Researcher: The target is a bacterial DUF305 domain-containing protein: MKARNTLFAVLMLSLPAISAEHSEMKMTDMSTSASSQEYMAGMKDMHDKMMAAVNESDPDKAFAKGMVAHHEGAIAMAETELKYGKVPKMRKLAQDIIKAQKGEIEQMNKWLDSQK

The starting minibinder is: MSELEKMLEKLKEYRDKAEEPVKELFDMMIDYVEAAIKNPNGKEIMIIAAIAMIIENFYFMALADPKKAKEYEKLAKELKKLLDEYINS

A model of the two together, with the target as the first chain:
């Protein structure tokens, strides 16, 4: 198996795997449009940070910056779920995502700070 | 044509047919792939991670908008297929 496949599998395991859920799983009607716009805003914030990472010439710094951006994007999505979502199982997953990925962000930011 | 160039061509086809907010998500993925084509050394992990996040974002958007859920799920599955083709190339 290629190293890219291994990294992809690890990253996908860090996010909720909702592709198997029913098409009839629903958020409330009152949150539908607003929550979609907040998911979009989180992707815009991630995009700016990810582009900074792809322009980094040091591969270790590029990895750390890119993974921080990725994890902040995942946290933003989870926070949007906590703001608008009402399904307890999905809200629990969102909380678990936030907790796990904050630790990794702290670790990568500590290393990045040591490289200044 | 390289695998990144094949992916870029497909992303542009989707972008050209898309309306907002979907169009903007494809613009972001196009930016990542174009950057990787221009500066290929060591960028694969980052573009894979960024595209995977956008795929997951489509699934969250499907939960948030039941009227658009089938569309968002279809796009997520097609994007995952493109990403898998690249990874396995």
């Amino acid at each position: 198996m290629k190293a890219r496949n291994t990294l992809f599998a690890v990253l996908m395991l860090s996010l909720p795997a909702i592709s198997a859920e029913h098409s009839e799983m629903k958020m409330t009607d009152m949150s539908t449009s607003a929550s979609s716009q907040e998911y979009m805003a989180g992707m815009k914030d991630m995009h700016d940070k990810m582009m900074a990472a792809v322009n980094e010439s040091d591969p270790d710094k590029a990895f750390a910056k890119g993974m921080v951006a990725h994890h902040e994007g995942a946290i933003a999505m989870a926070e949007t779920e906590l703001k608008y979502g009402k399904v307890p199982k999905m809200r629990k997953l969102a909380q678990d995502i936030i907790k796990a990925q904050k630790g990794e962000i702290e670790q990568m930011n500590k290393w990045l700070d040591s490289q200044k | 044509m390289s695998e990144l160039e094949k992916m870029l061509e497909k992303l542009k086809e989707y972008r050209d047919k898309a309306e907002e907010p979907v169009k903007e998500l494809f613009d972001m993925m196009i930016d990542y792939v174009e950057a990787a084509i221009k500066n290929p050394n060591g960028k694969e992990i980052m573009i894979i991670a960024a595209i995977a996040m956008i795929i997951e974002n489509f699934y969250f958007m499907a939960l948030a908008d039941p009227k658009k859920a089938k569309e968002y799920e279809k796009l997520a599955k097609e994007l995952k297929k493109l990403l898998d083709e690249y990874i396995n190339s």

All structures and effects on binding here are computed predictions, not measurements.

The first edit is M53I. The binder's Met53 lies among target Met43, Met46, His70, Gly73, Ala74 and Met77. What happens?

Modeller: It is predicted to be neutral, so the parent sequence, the best design so far, stays. The variant cannot be placed reliably on the target, leaving isoleucine's contacts unknown.

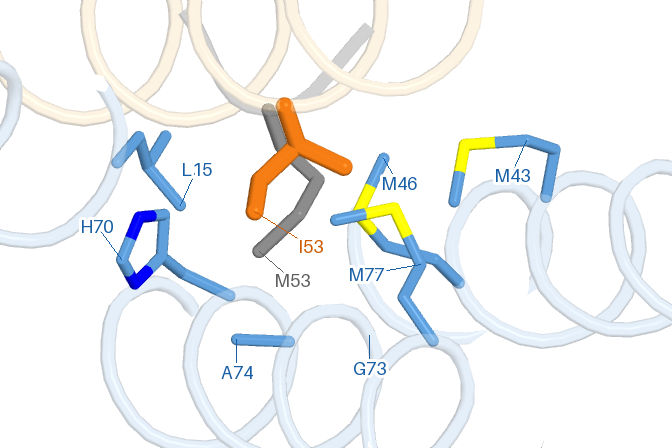
M53I, with the old side chain gray, the new one orange, and target residues including Met43, His70 and Met77 blue. Only one of the repeated predictions is pictured each time, with dashes for its possible hydrogen bonds; the text counts only contacts that most of the models share.

Researcher: What about A64Y/E73H? Binder Ala64 grazes target Thr32, Ser35, Ser36 and Tyr39, while binder Glu73 has no stable partner.

Modeller: The pair comes out behind in the prediction, with an uncertain binding geometry. Tyrosine may be too bulky for this end of helix 3, but the two edits cannot be separated.

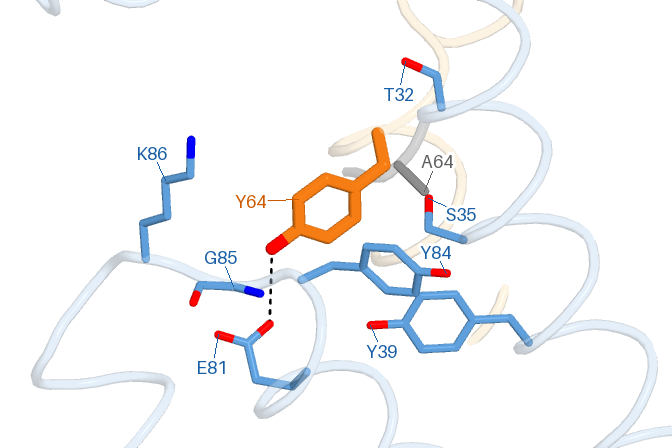
A64Y near target Thr32, Ser35 and Tyr39.

Researcher: L63G/A64S changes that alanine again, along with binder Leu63, which rests against target Met25.

Modeller: This is predicted to be beneficial and becomes the parent sequence. Binder Ser64 hydrogen-bonds to target Ser35 and makes a backbone hydrogen bond with Thr32. Binder Gly63 only brushes target His22 and Met27, and binder Glu56 gains a hydrogen bond to target Ser19. A small hydroxyl plausibly suits this polar patch, though either edit could contribute.

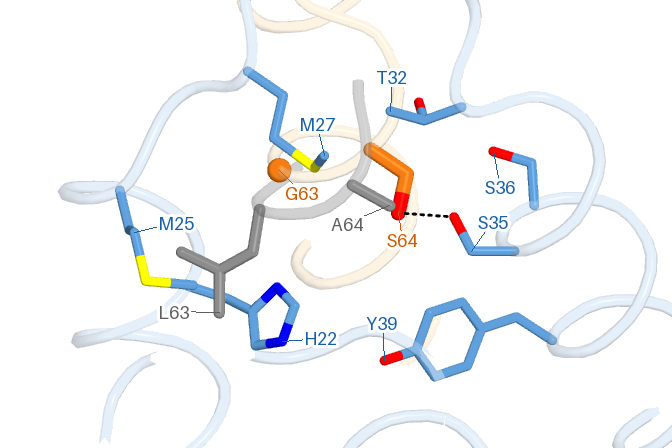
L63G/A64S with target Met25, Thr32 and Ser35.

Researcher: And E13K/F60L? Binder Glu13 makes no lasting contact, whereas Phe60 meets target Ile18, Ser19, Tyr39 and Met77.

Modeller: It comes out level and is not kept. Binder Leu60 touches target Ser19, His22, Tyr39 and Met77, suggesting that leucine can supply much of the ring's hydrophobic contact here.

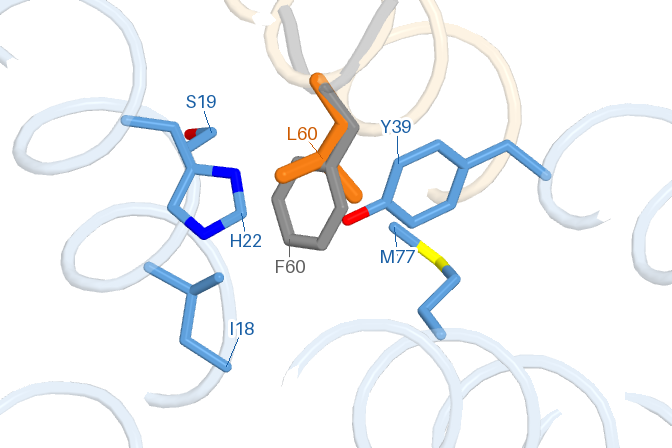
F60L among target Ile18, Tyr39 and Met77.

Researcher: F60I/G63L replaces the same phenylalanine and restores leucine where binder Gly63 skims target His22 and Met27.

Modeller: That variant is inferior by the score, and its placement is unreliable. Isoleucine branches close to the backbone and may fit less well, or losing glycine may matter.

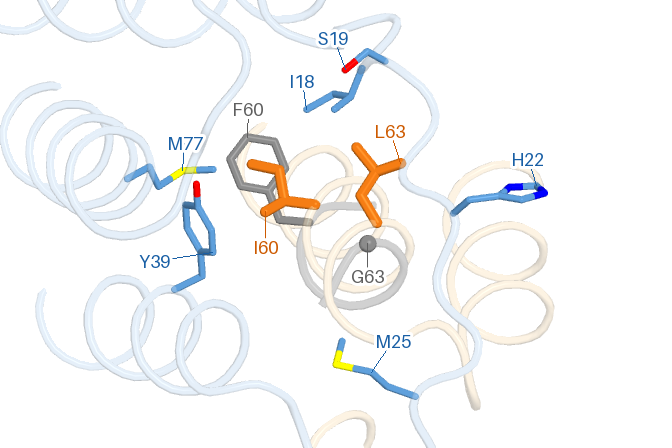
F60I/G63L with target His22, Met25, Tyr39 and Met77.

Researcher: How does D31N/A50T fare? Binder Asp31 hydrogen-bonds to target His47 and touches Met51; binder Ala50 sits against target Met50.

Modeller: It falls far behind in the prediction, with no dependable structure to explain why. Removing the charge could weaken the histidine interaction, and threonine could crowd a site that fits alanine.

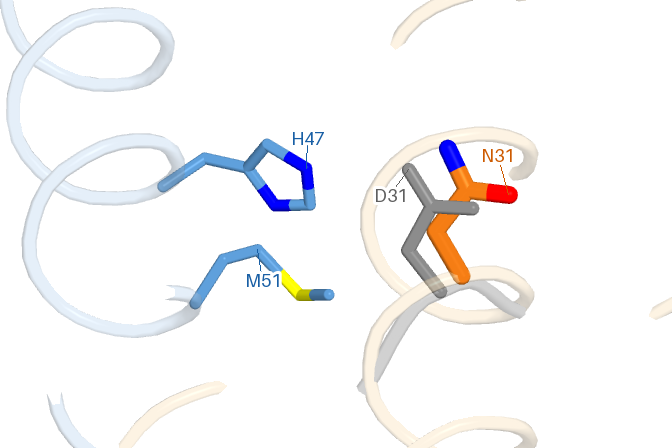
D31N beside target His47 and Met51.

Researcher: In Y32F/I87L, binder Tyr32 on helix 2 starts against target His47, Met50 and Met51, and binder Ile87 on helix 4 against target Phe8.

Modeller: The variant comes out ahead, and both edits carry forward. Binder Phe32 keeps the same partners, while Leu87 meets target Arg4. Binder Ala49 gains contact with target Met67 and a backbone hydrogen bond with His70. A ring without a hydroxyl may suit the methionines better, although that edit is not isolated.

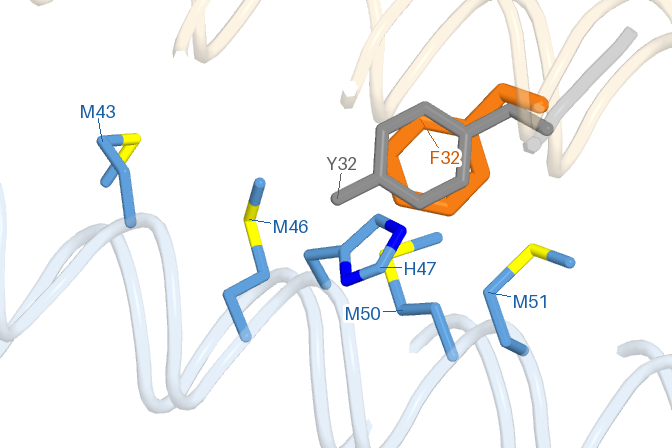
Y32F against target His47, Met50 and Met51.

Researcher: E19K/N39E changes two binder loop residues. Glu19 has no consistent contact, and Asn39 lightly touches target Val54.

Modeller: It is predicted to be deleterious. Neither new side chain engages the target, and binder Ala35 and Ala49 lose target Met51 and Met67, respectively. The altered charges may act indirectly; the contacts offer no direct explanation.

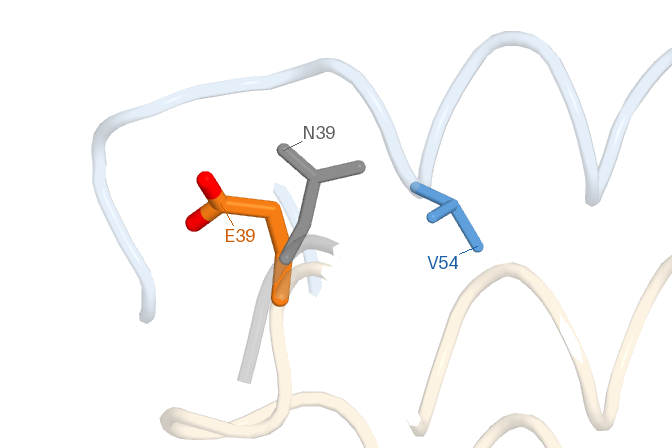
N39E near target Val54.

Researcher: What does M53F do? Binder Met53 currently contacts target Met43, Met46, His70, Ala74 and Met77.

Modeller: On this parent sequence it comes out behind. The ring retains those partners and adds target Gly73, so the contacts alone do not account for the result.

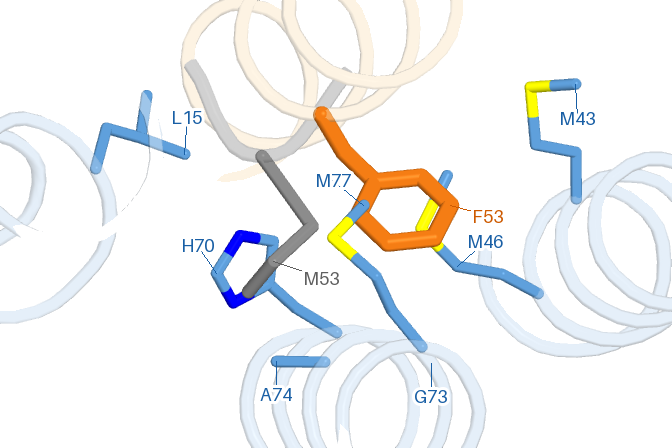
M53F among target Met43, Met46, His70 and Met77.

Researcher: Consider N57L/Y59L. Binder Asn57 lies against target Met43 and Met77, and binder Tyr59 just reaches target Leu15.

Modeller: By the score, it is inferior. Binder Leu57 adds target Tyr39 and binder Leu59 settles against target Leu15, but the binder shifts, and its Lys43 loses a hydrogen bond to the backbone of target Glu56. The added hydrophobic contact may come at the expense of the overall fit.

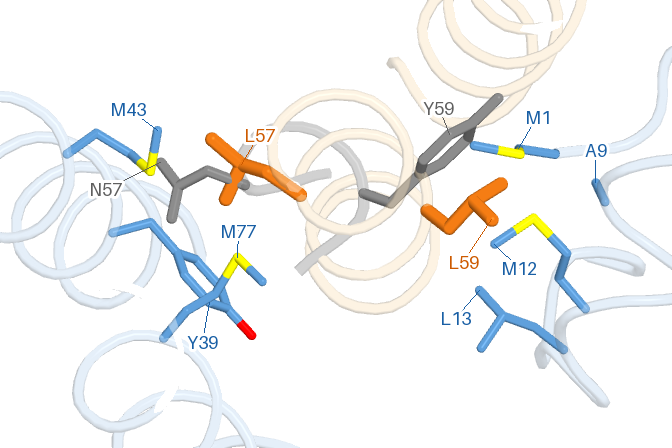
N57L/Y59L with target Tyr39, Met43 and Met77.

Researcher: E24F/M53R changes binder Glu24, which touches target Met40, and binder Met53 in its methionine-rich pocket.

Modeller: The prediction puts it behind. Binder Phe24 contacts target Met40 and Lys44, and binder Arg53 keeps the pocket contacts while hydrogen-bonding to target His70. Binder Lys43 again loses its bond to target Glu56. Burying a charge among methionines may cost more than a hydrogen bond repays, though E24F could share the blame.

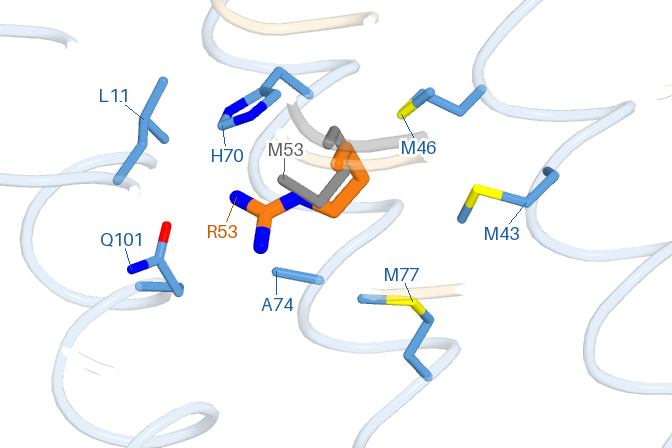
M53R with target Met43, His70 and Met77.

Researcher: And K43L/M61L? Binder Lys43 hydrogen-bonds to the backbone of target Val54 and Glu56 and touches Val54 and Ala62. Binder Met61 meets target Met40.

Modeller: The pair is predicted to be neutral and is not adopted. Binder Leu43 retains target Val54, and binder Leu61 retains target Met40. Lysine's hydrogen bonds disappear, as does the one from binder Ser64 to target Ser35. New contacts from binder Tyr59 and Phe60 may compensate.

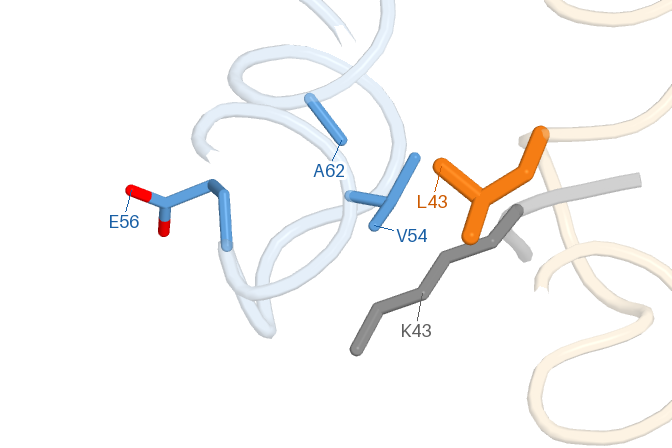
K43L near target Val54, Glu56 and Ala62.

Researcher: What about N57Y, where binder Asn57 sits against target Met43 and Met77?

Modeller: It comes out far behind. Tyrosine reaches target Tyr39 and Met43 but leaves Met77. The binder moves, and its Glu24 and Ala35 lose target Met40 and Met51, respectively. The ring is probably too large for this closely fitted part of helix 3.

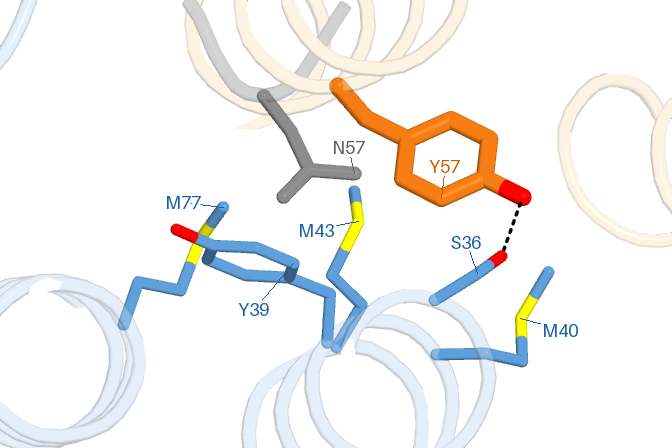
N57Y among target Tyr39, Met43 and Met77.

Researcher: In M46L/E56Q, binder Met46 starts against target Met50, Val54 and Gly66. Binder Glu56 has only glancing contacts, including target Leu15 and Met77.

Modeller: This variant is superior by the score and becomes the parent sequence. Binder Leu46 keeps methionine's partners and adds target Ala62. Binder Gln56 rests on target Met77, and binder Phe60 gains target Glu81. Leucine may fit its hydrophobic site better, and a neutral amide may suit a nonpolar neighbour better than a charge does. Their separate shares are unknown.

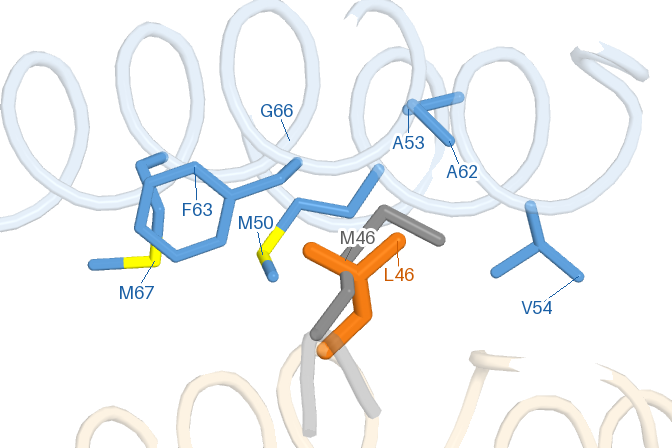
M46L with target Met50, Val54, Ala62 and Gly66.

Researcher: E44L/M53F changes binder Glu44, now in a salt bridge with target Arg4, and binder Met53, still in the pocket around target Met43, His70 and Met77.

Modeller: It is predicted to be strongly deleterious. Binder Phe53 keeps the pocket contacts, but Leu44 finds no stable partner and the binder shifts. Losing the salt bridge is a plausible cause, though this pair alone cannot establish that.

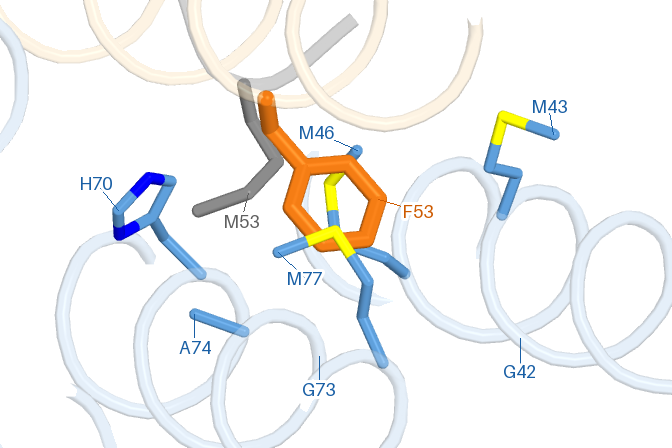
M53F surrounded by target Met43, Met46, His70 and Ala74.

Researcher: How about Q56M/Y86W? Binder Gln56 contacts target Met77, and binder Tyr86 grazes target Arg4.

Modeller: It comes out behind in the prediction. Binder Met56 adds target Leu15 and Ile18, while binder Trp86 still only brushes target Arg4. The broader contact leaves the decline unexplained.

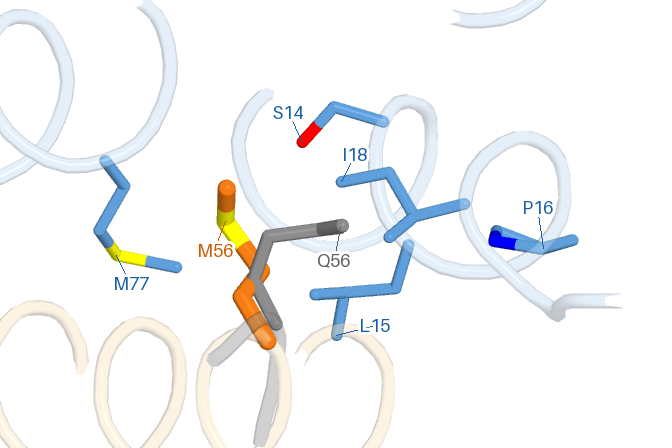
Q56M near target Leu15, Ile18 and Met77.

Researcher: And M53F alone on the present parent sequence? Binder Met53 touches target Met43, Met46, His70, Gly73, Ala74 and Met77.

Modeller: Here it is predicted to be beneficial, and it is kept. The ring has the same partners, but the binder resettles. Its Ile48, Ile54 and Met61 gain target Phe8, Met43 and Ser36, respectively, while its Glu24, Leu46 and Ala50 lose target Met40, Val54 and Met50.

This edit came out behind before M46L/E56Q, so that pair apparently lets the interface accommodate the ring. The result also points to E44L as the liability in E44L/M53F.

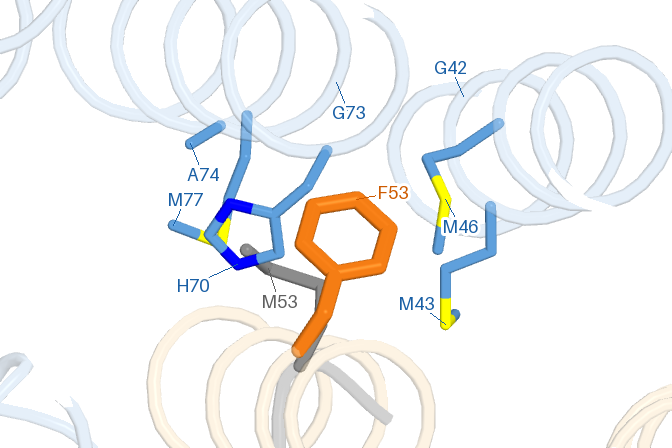
M53F with target Met43, Met46, Gly73 and Met77.

Researcher: N57Y/F60A changes binder Asn57, against target Met43 and Met77, and binder Phe60, now against target Tyr39, Met77, Glu81, Leu93 and Ile97.

Modeller: It is far inferior by the score. Binder Tyr57 contacts target Tyr39, Met40, Met43 and Met77, but binder Ala60 scarcely reaches target Met77. The binder shifts, and its Asp65 loses a hydrogen bond to target Ser36. The pair probably crowds one site while emptying another.

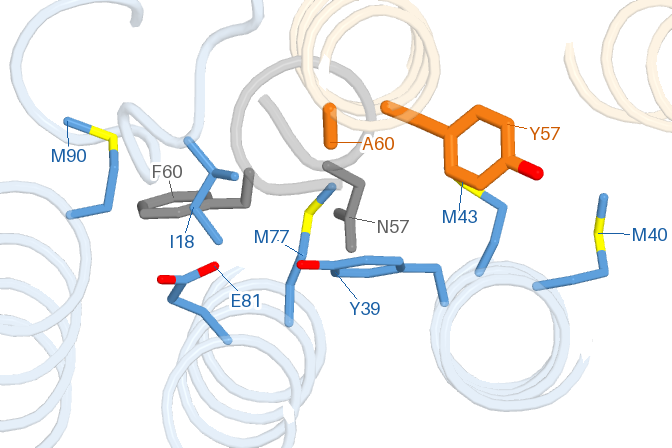
N57Y/F60A with target Tyr39, Met43, Met77 and Glu81.

Researcher: What if N57Y comes alone, changing that contact with target Met43 and Met77 while binder Phe60 stays?

Modeller: It too lands far behind. Tyrosine touches target Tyr39 and Met43, and the binder moves. Its Met61 loses target Met40, and its Ser64 and Asp65 lose hydrogen bonds to target Ser35 and Ser36. Tyrosine fares badly on both parent sequences, which supports the inference that space here is limited.

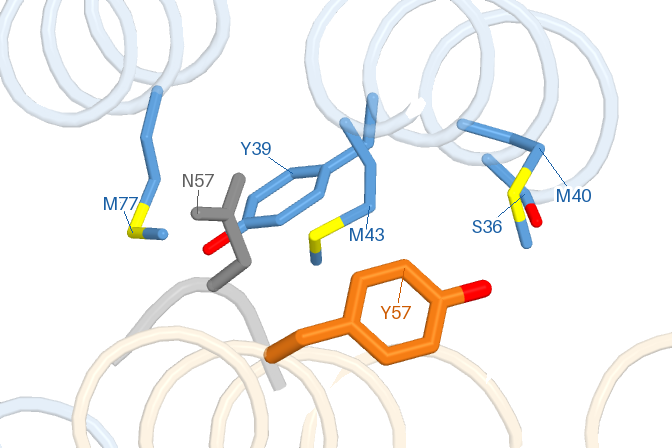
N57Y beside target Ser36, Tyr39, Met40 and Met43.

Researcher: Which design is best overall?

Modeller: The one carrying Y32F/M46L/M53F/E56Q/L63G/A64S/I87L comes out far ahead of the start, with a confidently predicted interface. Its sequence is: MSELEKMLEKLKEYRDKAEEPVKELFDMMIDFVEAAIKNPNGKEILIIAAIAFIIQNFYFMAGSDPKKAKEYEKLAKELKKLLDEYLNS

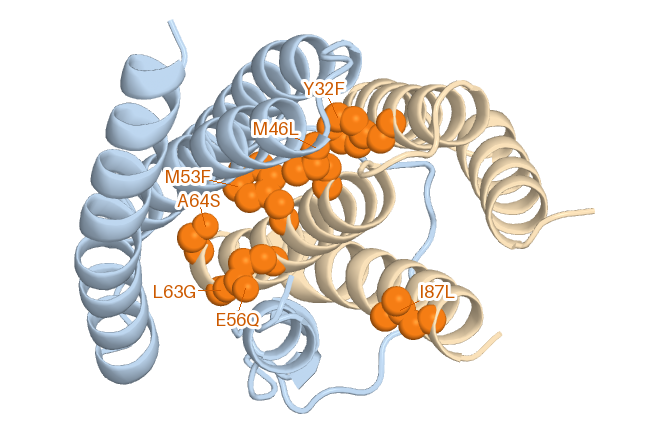
The final complex, with the target pale blue, the binder pale orange, and side chains that differ from the start as orange spheres.

Researcher: What does this target want from a binder?

Modeller: The predictions favor a hydrophobic face on helices 2 and 3, matched to the target's methionine-rich surface. Binder Phe53 fills the pocket around target Met43, Met46, His70 and Met77, though it beats methionine only with M46L/E56Q present. Binder Met28 and Phe32 flank target His47, binder Leu46 covers target Met50 and Phe63, and binder Phe60 spans target Tyr39, Met77, Leu93 and Ile97. Beside target Met77, the favored design has uncharged Gln56 and compact Asn57.

Around that core it places hydrogen-bonding groups: binder Asp31 for target His47, binder Ser64 for target Ser35, and binder Asp65 for target Ser33 and Ser36. Binder Lys43 bonds to the target backbone but appears replaceable.

The predictions argue most clearly against tyrosine at binder position 57 and against leucine in place of binder Glu44. Paired edits suggest more tentatively avoiding a charge at 53, alanine at 60, a bulky ring at 64, and D31N/A50T. Extra contacts alone do not ensure better predicted binding, so each side chain needs judging together with its neighbours.